# Side-chain swaps in a minibinder against a DUF1788 protein

A phenylalanine on a loop, followed by an aspartate, an arginine and a tyrosine, is the most distinctive residue of this site. It belongs to the target, a DUF1788 domain-containing protein from Bacillales. The binder is a helical minibinder of 91 residues.

Target sequence: METLQERFATLERRLFVENFLDEQRTIIPNFLFAYHGEQEAHVNQGVQKILIKSKEHEKKIVEVNLFDVFTTLFAEELEDVFILAESEGLEMLLDAVEPTLNDSDSLVEAFNNLSKDSDVVLLTGVGTAYPIIHTNGLLKRLATSGHSKPIIVFYPGTFNGTQLKLFDRYEVVEDEYQIYVIA

Starting binder: MSEEQRRKLELLRLALNVYHLAEVREHAKRRMPEEEVDAFLLRVFRNVVAYRGVSKEEFREKRDRLRALVEPHLPEDARRAVRRLFDRYER

Co-folded model of the target and the binder:
């Protein structure tokens, strides 16, 4: 059983020593770093360490936090979002934002803009953005749109070889897809 | 973004995490004795709150608004669990 520290050491070695993600591939898989939600603070510290370390290397690594993407997309409507949540509750908020996030290209375009000058994307904020943004649905849409950068998904849950389970639960819609456990 | 908007955004982020804890709770109920579930959820919640830098004083200011955002969309069992969670966290 590996500690979280050992797992981050493995990830850093793959990123900066082995250059594992630099391999030319016909299909670029998504990469997974799954953890228990109670480790969230330590995982974010490890992510920040990687981002700082990347400045010492020729590899540009960016963090894309899904909740920050949401607030960016709704920047001009944030007050209306707050009012709706407080007056009508989270369910009405979810219904109101769904067309922008799931039916339009806005989310994919925002993601691609944030990652365009990078070599590797660290995808964070999965737990924070759920259920506003569903990670596996986004990953499928990115693949369909031709996103070309390797994405490491920091996921507070488990992967059983076919399905991702947020906080080890079946209630999160989990579709079968290709994801590589990187550490 | 204004300081007021930032505070409202942090409230919304925290409310979403509390709402998601109902899902975590159902998983925990299948993996451990019932009497350990509340303690497990408290550990998860403490980690989330520590990560976001929310002080206990700030939490006390926000708790009623958090419950109002979250509880209408939870079954009764989960609502009671959130109330127990908040009470234990404040101690």
């Amino acid at each position: 059983m590996e500690t979280l520290q050992e797992r981050f050491a493995t990830l850093e070695r793959r990123l900066f020593v082995e250059n594992f993600l630099d391999e030319q591939r016909t299909i670029i898989p998504n990469f997974l770093f799954a953890y228990h939600g109670e480790q969230e603070a330590h995982v974010n510290q490890g992510v920040q360490k990687i981002l700082i370390k990347s400045k010492e290397h020729e590899k540009k690594i960016v963090e894309v936090n899904l909740f920050d993407v949401f607030t960016t997309l709704f920047a001009e409507e944030l007050e209306d979002v707050f009012i709706l949540a407080e007056s009508e509750g989270l369910e009405m908020l979810l219904d109101a934002v769904e067309p922008t996030l799931n039916d339009s290209d806005s989310l994919v375009e925002a993601f691609n803009n944030l990652s365009k000058d990078s070599d590797v994307v660290l995808l964070t904020g999965v737990g924070t953005a759920y259920p506003i943004i569903h990670t596996n649905g986004l990953l499928k849409r990115l693949a369909t749109s031709g996103h070309s950068k390797p994405i490491i998904v920091f996921y507070p849950g488990t992967f059983n070889g076919t399905q991702l389970k947020l906080f080890d639960r079946y209630e999160v819609v989990e579709d079968e897809y290709q994801i590589y456990v990187i550490a | 973004m204004s300081e007021e908007q930032r505070r409202k955004l942090e409230l919304l982020r925290l409310a979403l995490n509390v709402y998601h804890l109902a899902e975590v709770r159902e998983h925990a109920k299948r993996r451990m004795p019932e009497e350990e579930v509340d303690a497990f959820l408290l550990r998860v919640f403490r980690n989330v709150v520590a990560y976001r830098g929310v002080s206990k004083e700030e939490f006390r200011e926000k708790r009623d608004r958090l419950r109002a955002l979250v509880e209408p969309h939870l079954p009764e069992d989960a609502r009671r669990a959130v109330r127990r969670l908040f009470d234990r966290y404040e101690r």

All structures and binding changes here are computed predictions, with nothing measured at the bench. Each mutant carries script-chosen swaps in the binder and is compared with its parent, the best design so far.

At the start, the binder's first helix lays Leu9, Leu12, Leu16 and Tyr19 across a hydrophobic patch that includes target Phe67, Phe82, Leu90 and Leu93. Its second helix reaches target Glu38, and its third meets target Ala85 and Glu86.

## N47A

In this model, N47A appears to leave the binder no better or worse at binding the target. Binder Asn47, on the second helix, hydrogen-bonds to the backbone of target Glu38. Alanine cannot, though it still rests against that residue and target Gly37. Binder Arg43 also loses its salt bridge to target Glu38, while binder Tyr51 gains a hydrogen bond to target Thr128, so the changes may offset each other. The swap is dropped.

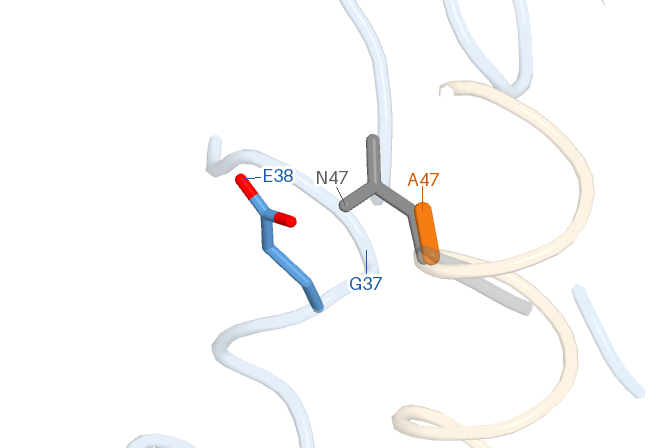
N47A, with the old binder laid onto the new pose, shows the old side chain in gray, the new in orange, and target Gly37 and Glu38 in blue. The close-ups each come from a single predicted structure, whose polar contacts are dashed; the text goes by what most predictions agree on, which may be fewer bonds.

## K8W/E23D/H73K

Predicted affinity after K8W/E23D/H73K holds level with the best design so far. In the first helix, binder Trp8 lies against target Phe82 as the lysine does, but forfeits the salt bridge to target Glu79. Neither acid at binder position 23 has a lasting partner. Binder loop position 73 trades packing against target Glu91 for a graze of Glu88. New contacts with target Arg169 may compensate, but nothing is carried forward.

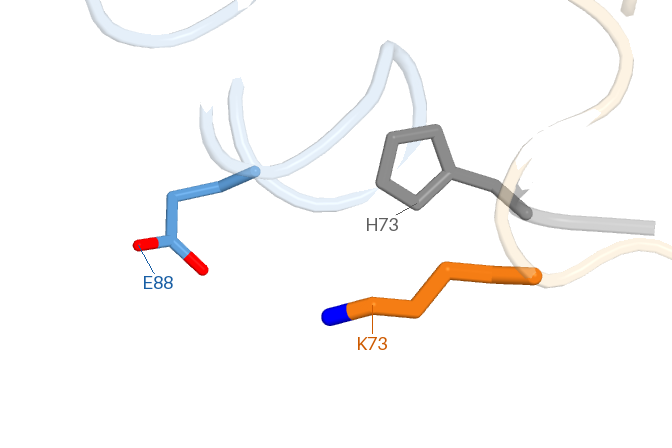
H73K beside target Glu88, with the old binder laid onto the new pose.

## E23Q

I'd call E23Q neutral for predicted binding. Binder Glu23 has no stable contact, and glutamine only brushes target Pro131. Removing this charge seems to matter little in this pose, and the starting design stays.

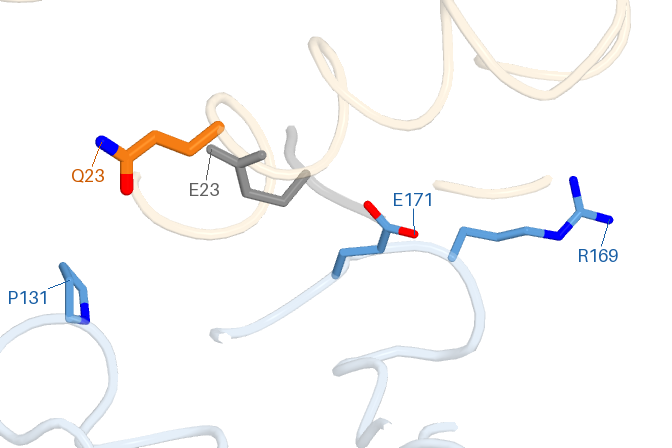
E23Q with target Pro131, Arg169 and Glu171.

## V44Q/N47I

The computed verdict on V44Q/N47I is essentially unchanged binding. On the second helix, binder Val44 has no regular partner, and the longer glutamine only just reaches target Phe167 and Arg169. Binder Ile47 stays against target Glu38 without the backbone hydrogen bond, which again looks dispensable. The pair is set aside.

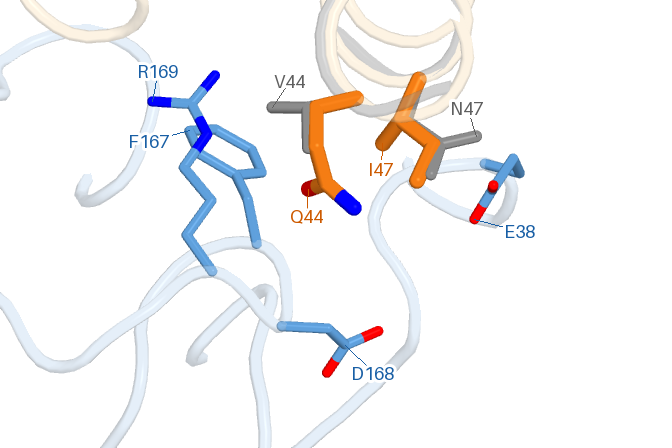
V44Q/N47I with target Glu38, Phe167, Asp168 and Arg169, the old binder overlaid on the new pose.

## E26N

In this model, E26N appears to make little difference to binding. Neither glutamate nor asparagine at this first-helix position keeps in touch with the target, which probably explains the result. The swap is not kept.

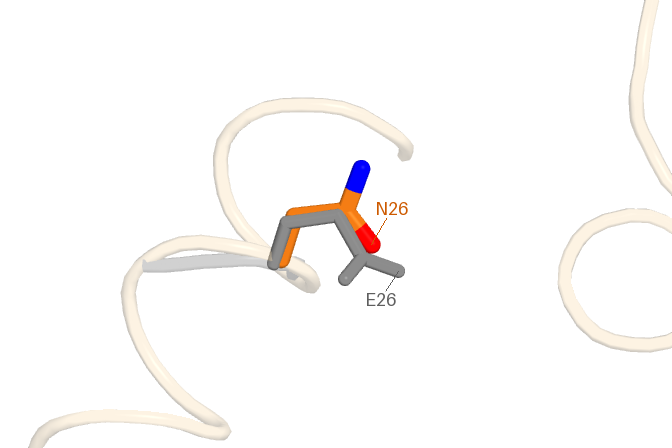
E26N, with the old binder overlaid on the new pose and no target residue near enough to draw.

## E23L/Y51K/L69I

Predicted affinity decreases after E23L/Y51K/L69I. In the parent, binder Tyr51 lies against target Glu40, Ala41 and Asn44, binder Leu69 meets target Ala85 and Glu86, and binder Glu23 is unengaged. The mutant cannot be placed reliably, so its contacts are unknown. Losing the aromatic ring or moving the leucine's branch point could spoil packing, but no swap can be singled out. All are discarded.

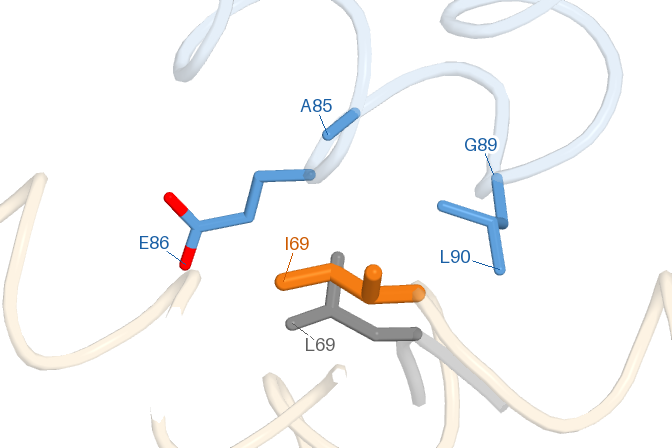
L69I with target Ala85, Glu86, Gly89 and Leu90.

## E23K/H73Y

I'd call E23K/H73Y a draw for modelled binding. Binder Lys23, like the glutamate, finds no lasting partner. Where binder His73 leans on target Glu91, tyrosine lies against target Glu88 and Gly89 and hydrogen-bonds to their backbone. These bonds bring no evident benefit, and the starting design remains the best design so far.

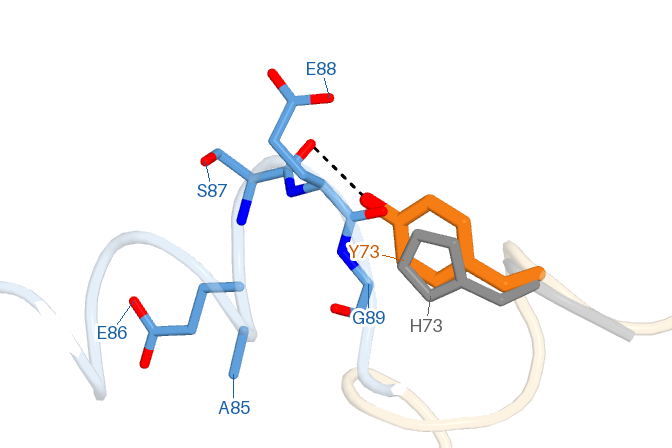
H73Y with target Ala85 through Gly89, the old binder laid onto the new pose.

## A15E

The verdict on A15E is reduced binding in the prediction. Binder Ala15, on the first helix, lightly touches target Leu90, and the mutant has no trustworthy pose. A larger, charged side chain probably sits badly at the rim of the hydrophobic patch, where it would have to shed water. Alanine stays.

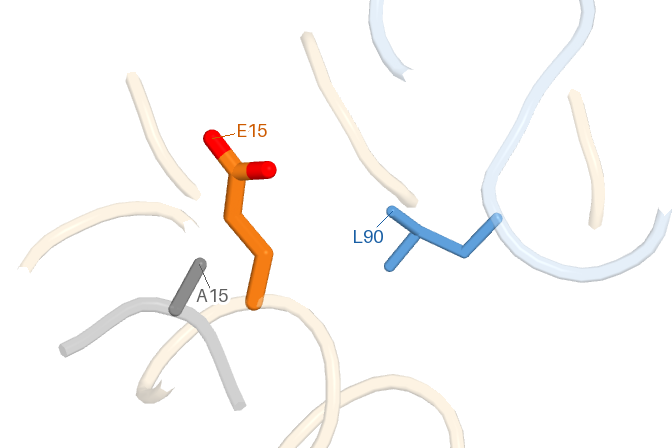
A15E next to target Leu90.

## L11E/Y19E/Y51F

In this model, L11E/Y19E/Y51F appears to leave the binder worse at binding the target. Binder Leu11 has no persistent contact, but binder Tyr19 covers target Leu90, so an acid again arrives beside that leucine. Binder position 51 keeps its ring and loses its hydroxyl. I suspect Y19E, though the swaps are not separated and the new pose is uncertain. None is retained.

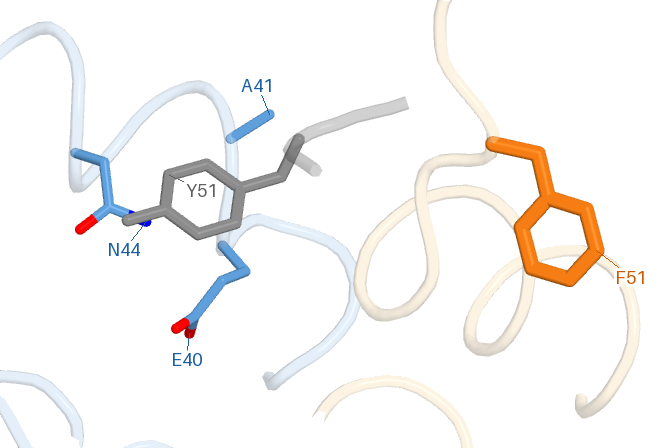
Y51F with target Glu40, Ala41 and Asn44, the mutant laid onto the earlier design's pose.

## L12E/E26Q/R31Y

Expected affinity falls sharply after L12E/E26Q/R31Y. Binder Leu12 sits against target Leu93, whereas binder Glu26 and Arg31, farther along the first helix, make no steady contact. No dependable pose emerges. Putting a carboxylate into the hydrophobic patch is the likeliest cause, although L12E is not tested alone. The mutant is rejected.

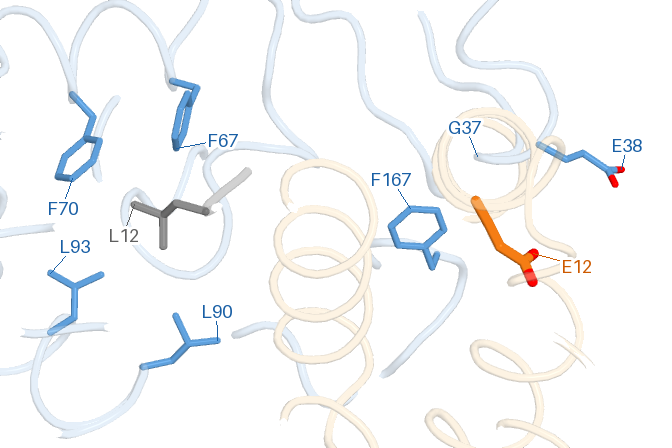
L12E with target residues including Phe67, Phe70, Leu90 and Leu93, the mutant laid onto the earlier design's pose.

## Y19H/H20Y/V70W

I'd call Y19H/H20Y/V70W a loser for predicted binding. Binder Tyr19, on target Leu90, becomes smaller and more polar. Binder His20, against target Tyr130, Leu166 and Phe167, grows, as does binder Val70, which skims target Leu90 from the third helix. Lost cover or crowding could be responsible, but the mutant's placement is too uncertain to tell. The starting design stands.

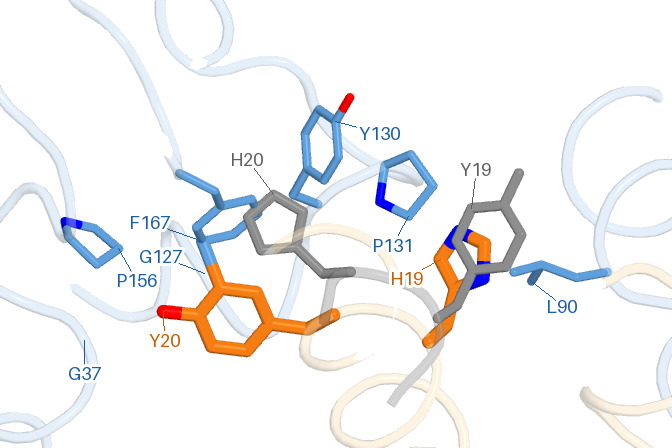
Y19H/H20Y with target residues including Leu90, Tyr130, Pro131 and Phe167.

## K8R/H20D/V44Q

The computed verdict on K8R/H20D/V44Q is improved binding. The pose shifts. Binder Arg8 keeps the lysine's contacts with target Glu79 and Phe82, and its broad guanidinium group also pairs with target Glu86. Binder Asp20 trades some of the histidine's packing for hydrogen bonds to target Tyr130 and Tyr170. Binder Gln44, unlike valine, bonds to the backbone of target Asp168 and lies along Arg169.

Elsewhere, binder Leu16 gains target Leu94 and Pro131, while binder Arg43 and Asn47 let go of target Glu38. V44Q brings no gain in its earlier pairing with N47I, and the credit here belongs to the set. This mutant becomes the best design so far.

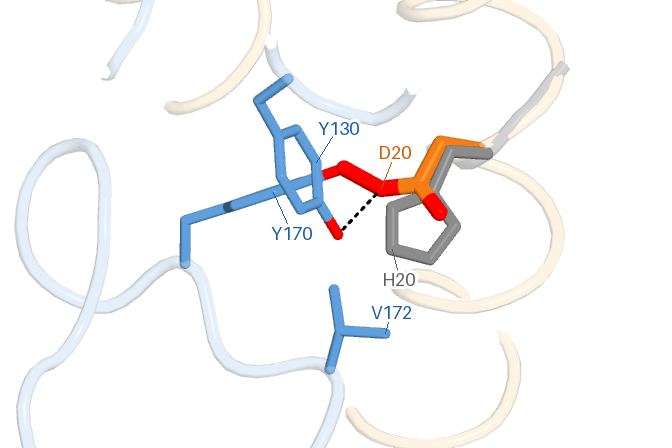
H20D with target Tyr130, Tyr170 and Val172, the old binder laid onto the new pose.

## R31E/R43L

In this model, R31E/R43L appears to leave the binder far worse at binding the target. In the shifted parent, binder Arg31 forms a salt bridge with target Glu171, while binder Arg43 has no stable partner. The mutant yields no reliable pose. Charge reversal at binder position 31 plausibly turns attraction into repulsion, though R43L also removes positive charge facing an acidic target. Both arginines stay.

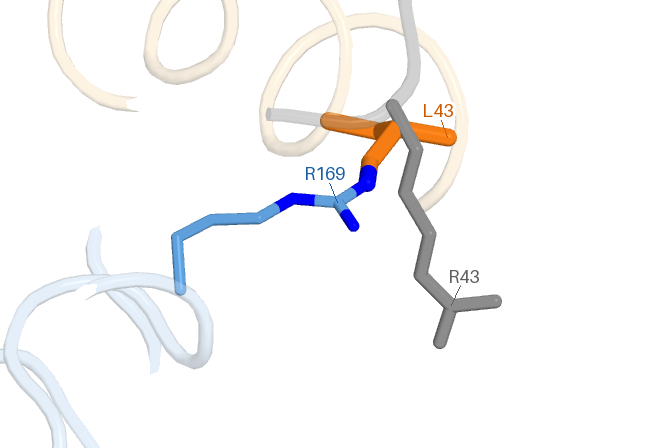
R43L near target Arg169.

## E23K

Predicted affinity increases after E23K, relative to the best design so far. Binder Glu23 is unengaged, whereas lysine forms a salt bridge with target Glu91. Binder Arg31 also settles against target Tyr170. The same lysine finds no partner in E23K/H73Y, so its value may depend on the shifted pose, or H73Y may mask it there. The swap is carried forward.

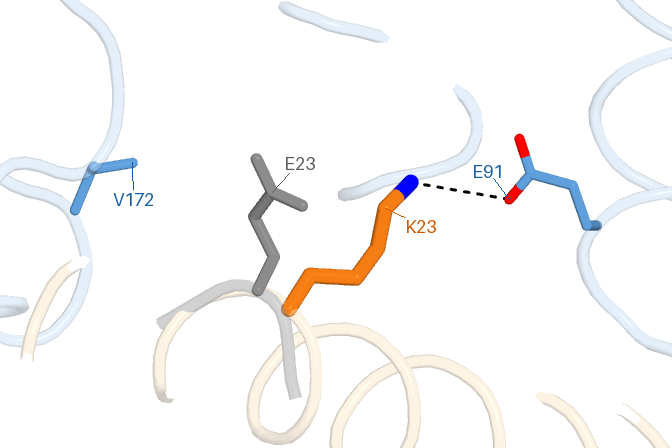
E23K with target Glu91 and Val172.

## A28L/N47I

I'd call A28L/N47I a big winner for predicted binding. On the first helix, binder Leu28 reaches target Tyr170, which alanine does not. Binder position 47 exchanges a hydrogen bond to the backbone of target Phe167 for packing against that residue. Binder Asn17 gains a bond to the backbone of target Gly127, while binder Asp20 loses its bond to target Tyr130 and binder Lys23 its salt bridge.

Covering the target loop's aromatic residues probably outweighs those losses. Neither swap is isolated, and V44Q/N47I is neutral in the starting pose, where the isoleucine faces target Glu38. Both swaps are kept.

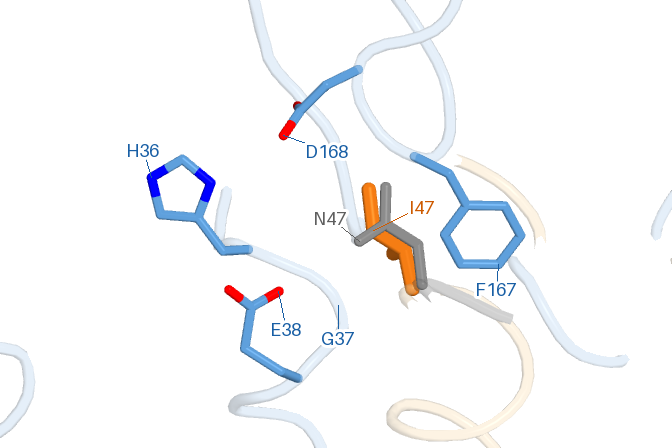
N47I with target His36, Gly37, Glu38, Phe167 and Asp168.

## R52H

The verdict on R52H is improved binding, as modelled. Binder Arg52, on the second helix, hydrogen-bonds to target Thr128, which histidine hardly reaches, so the local contacts do not explain the gain. The shorter side chain may let the helices settle differently: binder Leu9 picks up target Leu78, and binder Asn17 meets target Phe167 and bonds to the backbone of target Tyr130, although binder Tyr19 and Gln44 lose contacts. R52H joins the best design so far.

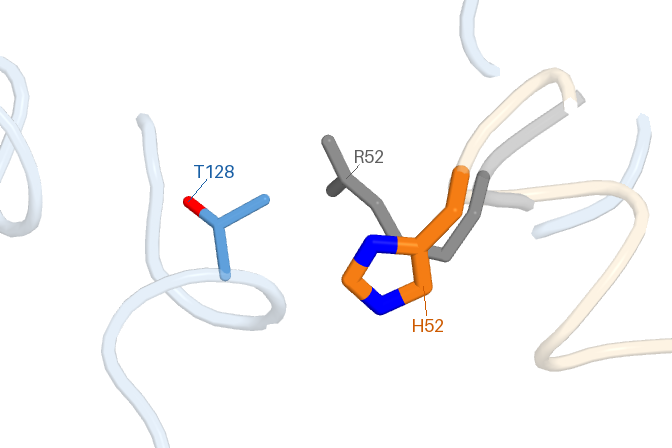
R52H beside target Thr128.

## V48I/P72V

In this model, V48I/P72V appears to leave binding about where it is. Binder position 48, on the second helix, rests on target Phe167 as either valine or isoleucine. In the binder's loop, Pro72 grazes target Gly89, while valine sits more fully on target Glu88 and Gly89. Binder His73 loses its bond to the backbone of target Glu88, perhaps cancelling any benefit. Neither swap is adopted.

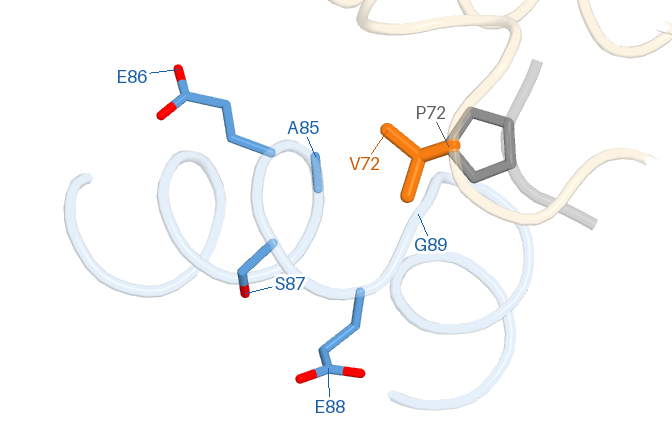
P72V with target Ala85 through Gly89.

## V24I/V48I

Computed affinity is maintained after V24I/V48I. On the first helix, binder Ile24 keeps the valine's contact with target Tyr170 and adds Arg169, while binder Ile48 stays on target Phe167. Valine seems large enough at both positions, and the swaps are left out.

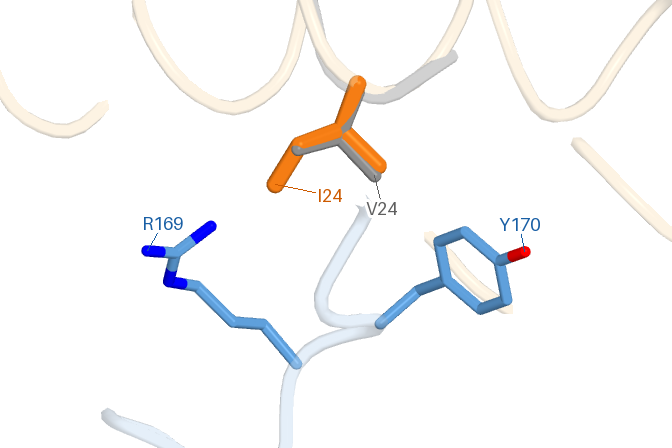
V24I with target Arg169 and Tyr170.

## The resulting design and what the target favors

The overall best carries K8R/H20D/E23K/A28L/V44Q/N47I/R52H. It is predicted to bind far better than the start, with a confidently modelled interface.

Final binder: MSEEQRRRLELLRLALNVYDLAKVREHLKRRMPEEEVDAFLLRQFRIVVAYHGVSKEEFREKRDRLRALVEPHLPEDARRAVRRLFDRYER

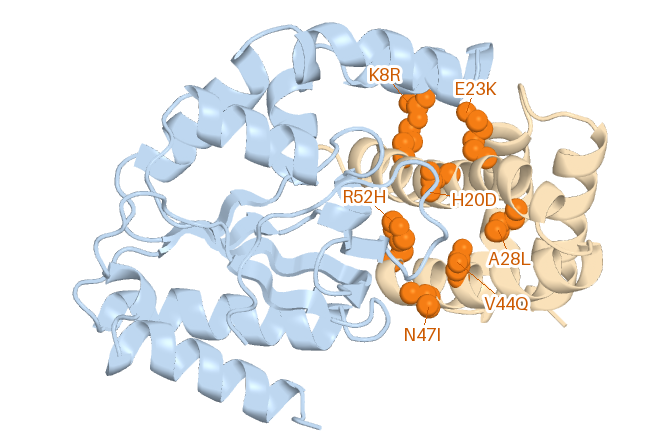
The whole final complex, with the target in pale blue, the binder in pale orange and side chains that differ from the start as orange spheres.

The predictions favor a nonpolar face on the first helix, with binder Leu9, Leu12, Leu16 and Tyr19 covering the patch around target Phe67, Phe82, Leu90, Leu93 and Leu94. They also favor hydrophobic cover for the target's aromatic loop. Binder Ile47, Val48 and Tyr51 gather around target Phe167, and binder Val24, Leu28 and Phe40 around target Tyr170.

Around these patches, the favored design matches charges. Binder Arg8 pairs with target Glu79 and Glu86, binder Asp20 with target Arg169, and binder Lys23 with target Glu91, a bridge that is present again in the final model. Binder Asn17, Gln44, Tyr51 and His73 supply hydrogen bonds to the target's backbone.

The predictions argue against acids beside the hydrophobic patch, directly at binder position 15 and, from combined swaps only, at 12 and 19. They also disfavor replacing binder Arg31 and Arg43 together with glutamate and leucine. Extra bulk at binder positions 24 and 48 brings no predicted gain. Swaps that look neutral in one pose or combination can be worth trying again once the binder sits differently.